# Interface changes in a minibinder against an Anoxynatronum protein-tyrosine phosphatase

The target was a protein-tyrosine phosphatase from Anoxynatronum.

Target sequence: MKTILFVCTGNTCRSPMAAALLQGTLNRLGIGEDQISVLSAGIFASEGQPASFQAVEVMQEKELPLENHRSRRVTPRLLESADLIFTMTAAHRQSVLMMDAAAAGRVFTLTEYVTGDPEAGEVPDPFGGSVTVYRQTADYLETLIHQLALQLKERVVEGR

Starting binder sequence: NVIEEMREFLEEFLEEFREFLEERDIENAEEIMEQLEKIFEQMLEFMEEIQEEFDMSDESLFKLLKLLIYEFLSERFGDDEEAQEFFRKFLGI

Predicted structure:
Amino acid sequence: MKTILFVCTGNTCRSPMAAALLQGTLNRLGIGEDQISVLSAGIFASEGQPASFQAVEVMQEKELPLENHRSRRVTPRLLESADLIFTMTAAHRQSVLMMDAAAAGRVFTLTEYVTGDPEAGEVPDPFGGSVTVYRQTADYLETLIHQLALQLKERVVEGR
Amino acid sequence: NVIEEMREFLEEFLEEFREFLEERDIENAEEIMEQLEKIFEQMLEFMEEIQEEFDMSDESLFKLLKLLIYEFLSERFGDDEEAQEFFRKFLGI
């Protein structure tokens, strides 16, 4: 079993949406939670907060449940348990490395990992925006996550 | 102690950033500064917690603080070249 961890700042917007999108996509590809476990956390997060109502609404439109999400903070144990760690921005990646240098080979900015392009940009922060802004971010995440899921499926099939 | 050094740094940063905002006649400067003061207190509490939880050097803790400040401010100033120069000078980014 592989564990995938998505990281953003607060764990109420981008990382919960990314985790829900990946779990949904893997399910459609026939990859169960016994093969790939998907988690999310925030670097500077309050514990136990719900996802933002805009994120919940957008994910409900995609038929992916997010209303039961509760935020969590990145911990040493969580970082150690993750086989791959995906951050929304390069600054997030640097923060993870400051907290745990041993994670260097396992932590990647999502856009760079998926595209292979170091200039691909980052996942924009929808915080403070309307449902429309959140939908745009979720749609962008969905395209990235679809490609990630295909790469992860290839690793599971090949035993890597 | 590194937390007291961080508090002194944050107080100096607030003073410098207020001058930066005033020199540019940024609308909402007082609102921005108020939000920044509130988040800085939360950041200091967080630094105390992670200092005990993670085995981090004082240097790494300070770098993390600076990255959190940068991320918070980049929400409004990410595409602002003058702000980026300020961040490079005072945060080392």

All structures and binding outcomes here were computed, and none was checked by experiment.

## Helices 2 and 3 against target R73 and T89–S95

E71D+G78R was predicted to bind more tightly than the starting design. On binder helix 3, E71 had hydrogen-bonded to target T9 and H92. The shorter D71 bonded to target T89 and H92 and rested against A91, perhaps a better seat for the carboxylate. Binder loop position 78 made no lasting contact as either residue, although the changes were not tested separately. This mutant became the current lead.

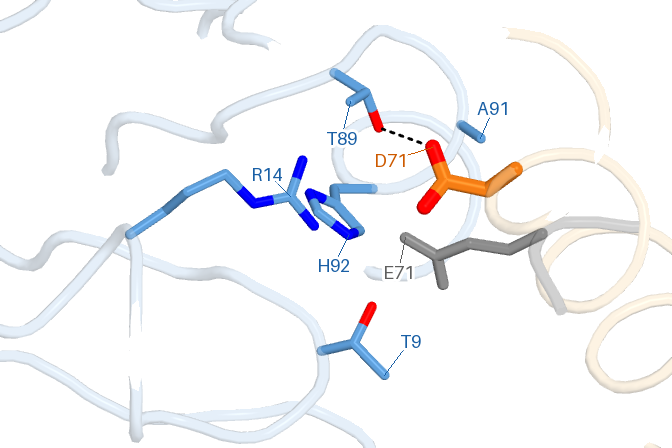
E71D beside target T9, R14, T89, A91 and H92, with the old side chain gray, the new one orange and target residues blue. Each close-up shows one of several predicted models, with close polar atoms joined by dashes; a bond that most other predictions lack is treated as absent in the text.

E49D+L67K was predicted to bind far more weakly than the current lead. On binder helix 2, shortening E49 cost its salt bridge to target R73. Binder K67 kept the leucine's contacts with target A91, Q94 and S95, reached M98 and hydrogen-bonded to Q94. Partly burying a charge may have outweighed that bond, but either change could have been responsible.

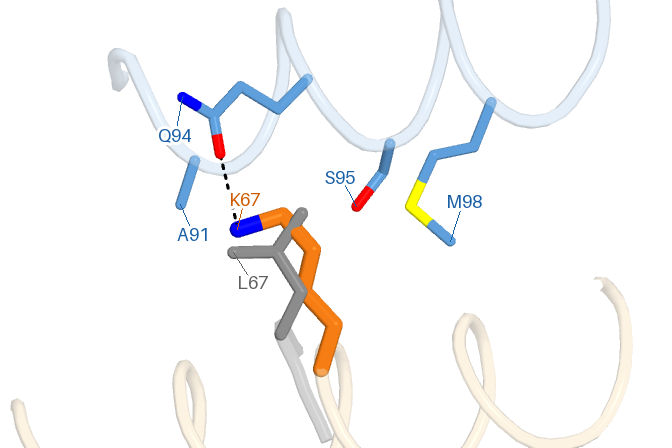
L67K with target A91, Q94, S95 and M98.

Predicted binding was also much weaker for E53L+D71N. Binder E53 had formed a salt bridge with target R73, whereas leucine only grazed target P76. Binder N71 still hydrogen-bonded to target T89 and H92 and added T9, so neutral bonds may have been a poor substitute for a carboxylate there. Binder M47 and I50 also lost contact with target F44.

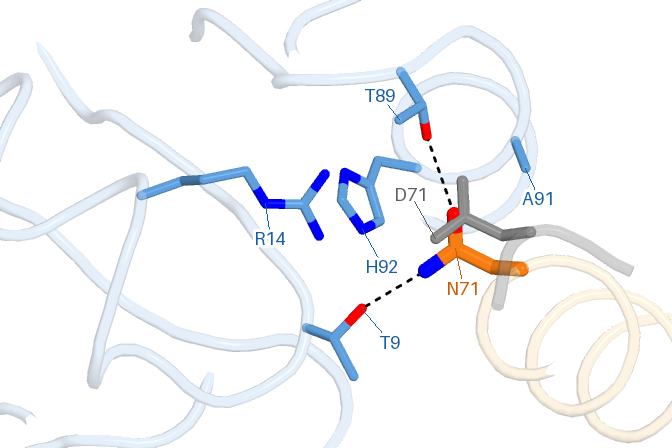
D71N with target T9, R14, T89, A91 and H92.

E53D+E75D was predicted to bind better and became the current lead. Binder D53 gave up the salt bridge to target R73 and only brushed P76, showing that the bridge was dispensable here. Binder position 75 remained peripheral, lightly touching target P124 and now D125. These contacts did not explain the gain.

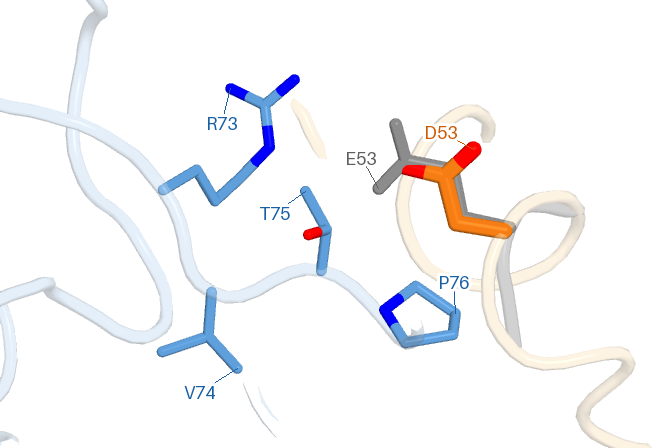
E53D near target R73, V74, T75 and P76.

## The surface around target F44, P76 and M99

M47I+F54N was predicted to bind far worse. In the current lead, binder M47 lay against target F44, and binder F54 covered target V74, T75, P76, L79 and M99. The mutant could not be placed reliably on the target, leaving its contacts unknown. Replacing a broad ring with a small amide on a largely hydrophobic patch was a plausible cause, though M47I may have contributed.

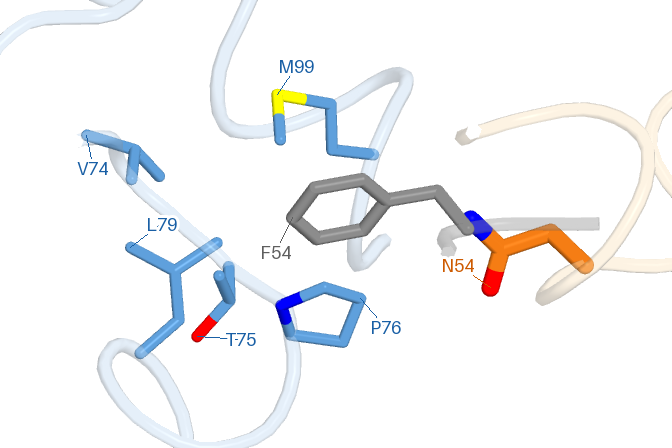
F54N with target V74, T75, P76, L79 and M99.

With I50V+D79H, predicted binding was weaker. Binder I50 had touched target F44 and R73, but valine, one carbon smaller, merely skimmed target M99. Binder M47 also lost target F44. Because binder loop position 79 had no steady contact before or after, looser packing around position 50 seemed the likelier explanation.

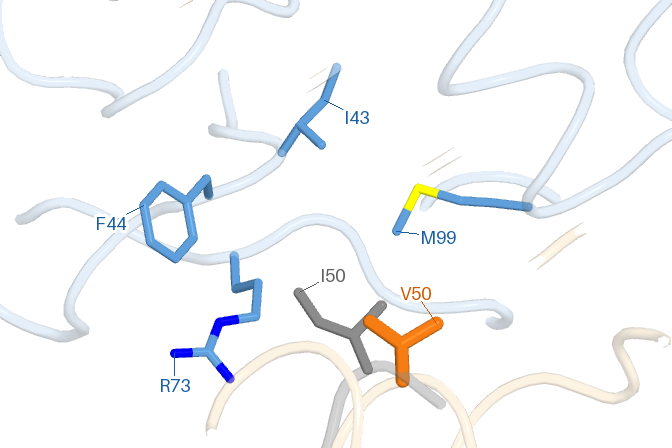
I50V among target I43, F44, R73 and M99.

L67F+D75M was predicted to bind much more weakly. Binder F67 kept target Q94 but traded A91 and S95 for M98, while binder M75 settled against target D125. Across the interface, binder M47 and I50 lost target F44. The bulkier ring may have shifted how the helices sat, although its effect was not isolated.

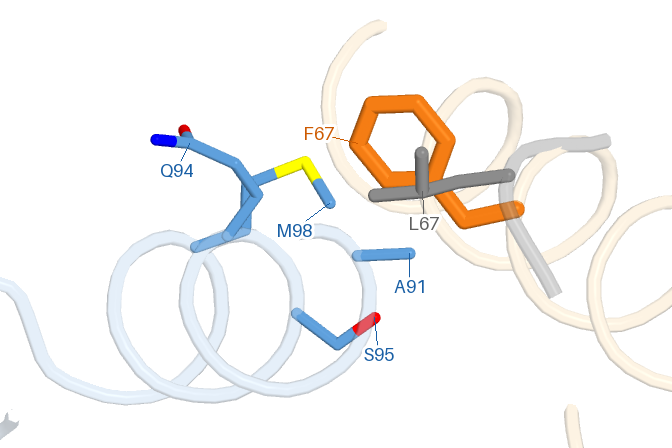
L67F beside target A91, Q94, S95 and M98.

For F54L+L68Y, predicted binding was far weaker. Of the target patch that binder F54 had covered, leucine retained only M99, suggesting that hydrophobicity without a ring's breadth was insufficient. Binder Y68 kept target F44 and exchanged I43 for T9. Binder M43 also lost target F44, so the larger tyrosine may have shared the blame.

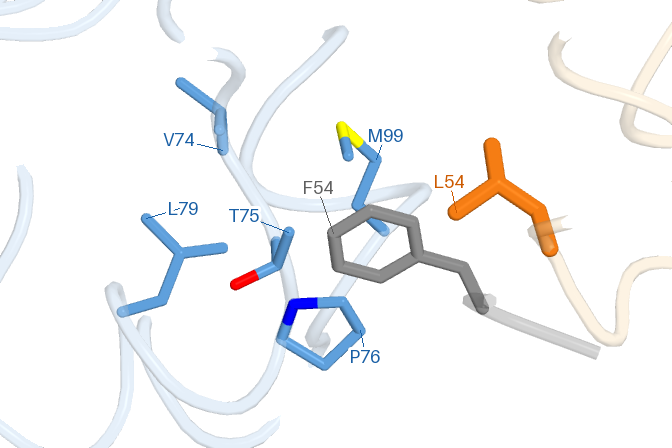
F54L with target V74, T75, P76, L79 and M99.

I50W+D75K was predicted to bind far worse as well. Binder W50 met target I43 and M99 in place of F44 and R73, and binder K75 brought a positive charge close to target R14. Binder D71 lost its hydrogen bond to target T89. Excess bulk and charge repulsion were both plausible causes.

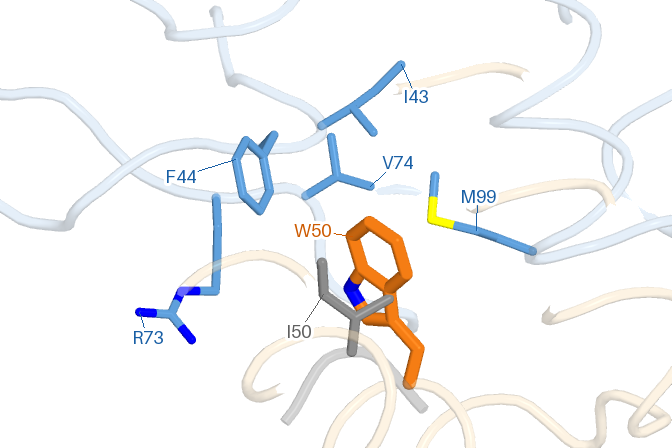
I50W among target I43, F44, R73, V74 and M99.

F46N+L68Q was predicted to bind more tightly and replaced the current lead. Binder F46 had rested on target A45, S46 and R73; asparagine stayed against R73 and hydrogen-bonded to it and to the target F44 backbone. Binder L68 had touched target I43 and F44; glutamine kept F44 and bonded to target T9. Both amides appeared to satisfy polar groups around the target's aromatic ring, though neither could be credited alone. Binder D53 also gained a salt bridge to target R73.

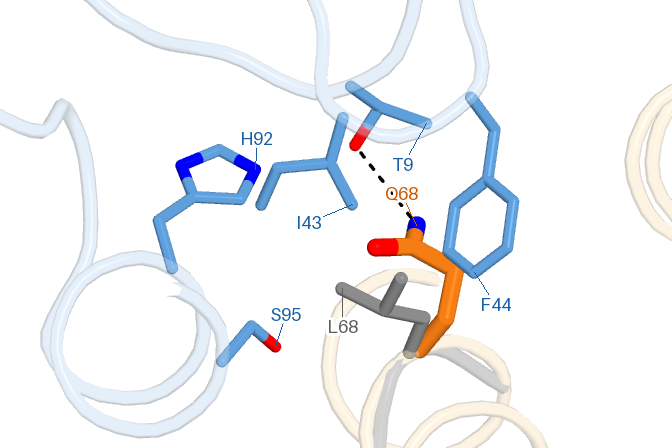
L68Q with target T9, I43, F44, H92 and S95.

Against this new lead, M56S+K63P was predicted to bind far more weakly. Binder loop residue M56 had leaned on target M99, while serine found no stable partner. Binder position 63 only grazed target M98 as either residue. Proline lacks the backbone NH that a helix uses for hydrogen bonding, so strain in helix 3 may have compounded the lost packing.

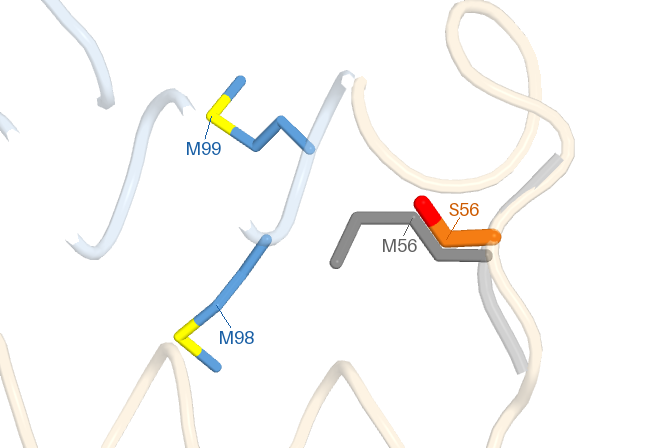
M56S near target M98 and M99.

## Helix 2 along target R73–P76, and the P124–F127 edge

N46Y+D75I was predicted to bind worse. Binder Y46 still touched target R73 but replaced the asparagine's hydrogen bonds with a bond to target S46. Binder D53 lost its salt bridge to target R73, while binder I75 made fuller contact with target P124. Disturbed bonding around the target arginine may have outweighed the added packing.

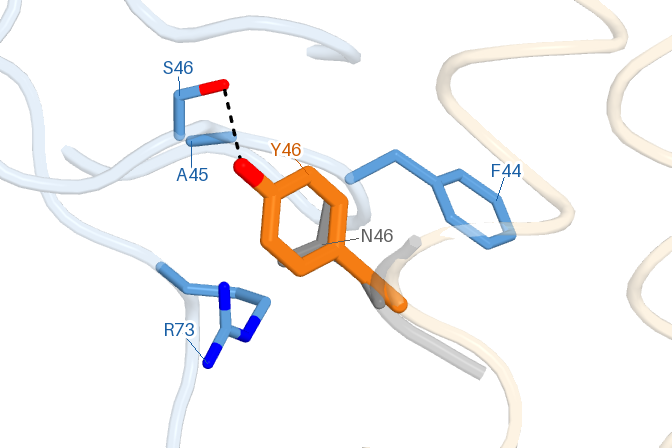
N46Y beside target F44, A45, S46 and R73.

M43L+F54W left predicted binding about the same, and the current lead was kept. Binder L43 touched target F44 as methionine had. Binder W54 covered the same patch as phenylalanine and added a hydrogen bond to the target V74 backbone, while binder Q42, N46 and D53 lost some packing. A broad aromatic face seemed to be what position 54 needed.

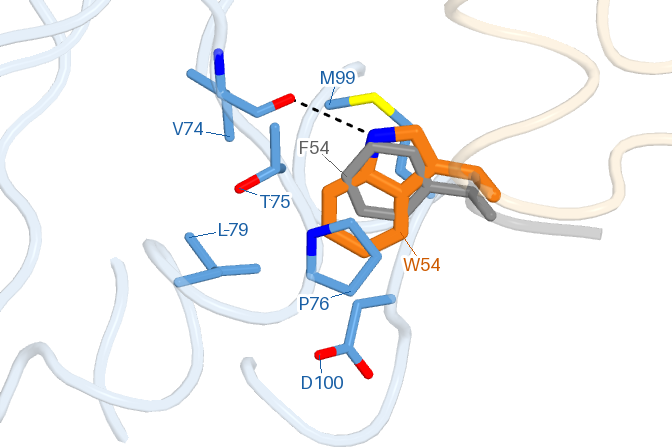
F54W with target V74, T75, P76, L79, M99 and D100.

K38Q+E49D was predicted to bind about as well as the current lead and was not carried forward. Binder K38 had made no steady contact, and glutamine only brushed target F127. This time binder D49 preserved the salt bridge to target R73, unlike in E49D+L67K, suggesting that the shorter acid's reach depended on its surroundings.

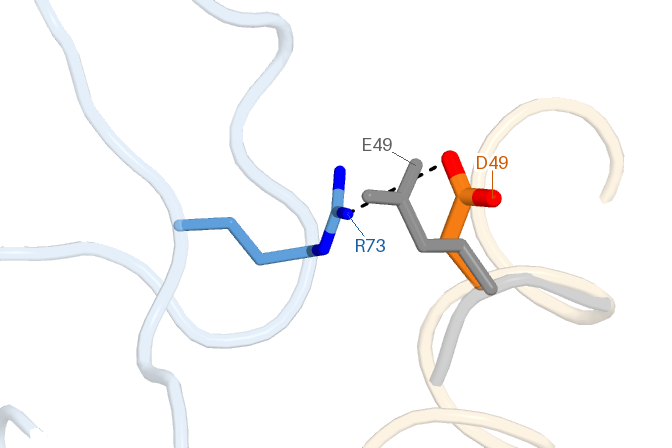
E49D beside target R73.

Predicted binding was essentially unchanged for N46I+R76L, which was also set aside. Binder I46 lay against target F44 and R73 without the asparagine's hydrogen bonds. Binder L76 lost the arginine's salt bridge to target D125 and its bond to the target F127 backbone. The contacts did not explain why these losses cost so little, but hydrogen bonding at binder position 46 appeared optional.

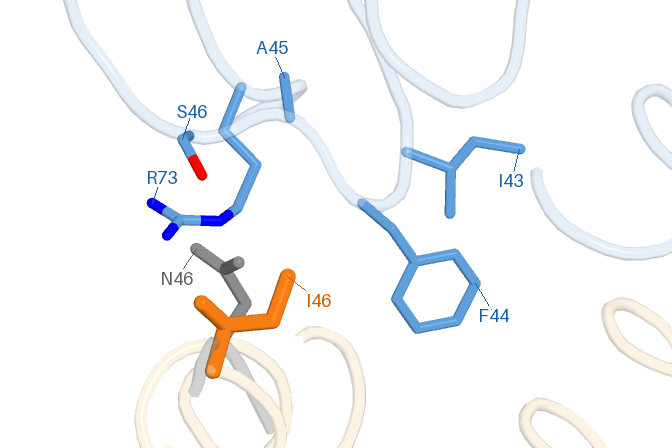
N46I among target I43, F44, A45, S46 and R73.

## The whole interface

The best design carried F46N+E53D+L68Q+E71D+E75D+G78R. It was predicted to bind far more tightly than the starting design, with a confidently modeled interface.

Final binder sequence: NVIEEMREFLEEFLEEFREFLEERDIENAEEIMEQLEKIFEQMLENMEEIQEDFDMSDESLFKLLKLQIYDFLSDRFRDDEEAQEFFRKFLGI

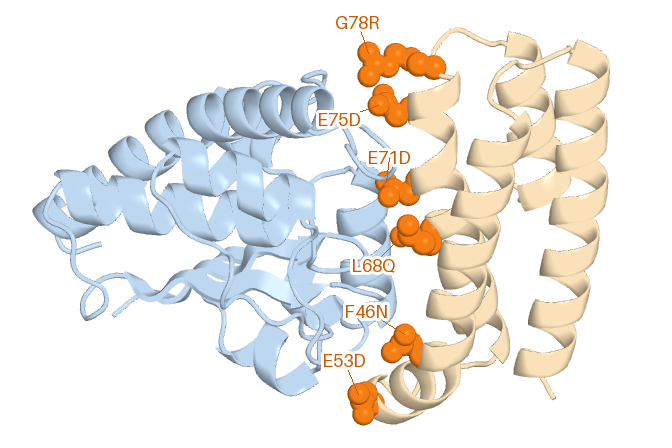
The final complex, with the target pale blue, the binder pale orange and side chains that differ from the start as orange spheres.

The predictions favored hydrophobic contacts bordered by compact polar groups. Binder positions 43, 47, 50 and 64 surrounded target F44 with methionine or aliphatic side chains, and isoleucine fared best at 50. Binder position 54 suited phenylalanine or tryptophan over target V74–P76, L79 and M99, with binder M56 also covering the target methionine. Leucine at binder position 67 fitted target A91, Q94 and S95.

Among polar contacts, the favored designs had binder D71 facing target T89 and H92, binder Q68 reaching target T9, and acids at binder positions 49 and 53 near target R73. Binder position 46 did better in mutants with asparagine or isoleucine than with an aromatic ring.

Because changes came in pairs, these preferences remained inferences. On the binder, the predictions argued against losing the ring at 54, shrinking or enlarging 50, placing lysine or phenylalanine at 67, neutralizing 71, bringing a positive charge at 75 toward target R14, and putting proline into helix 3.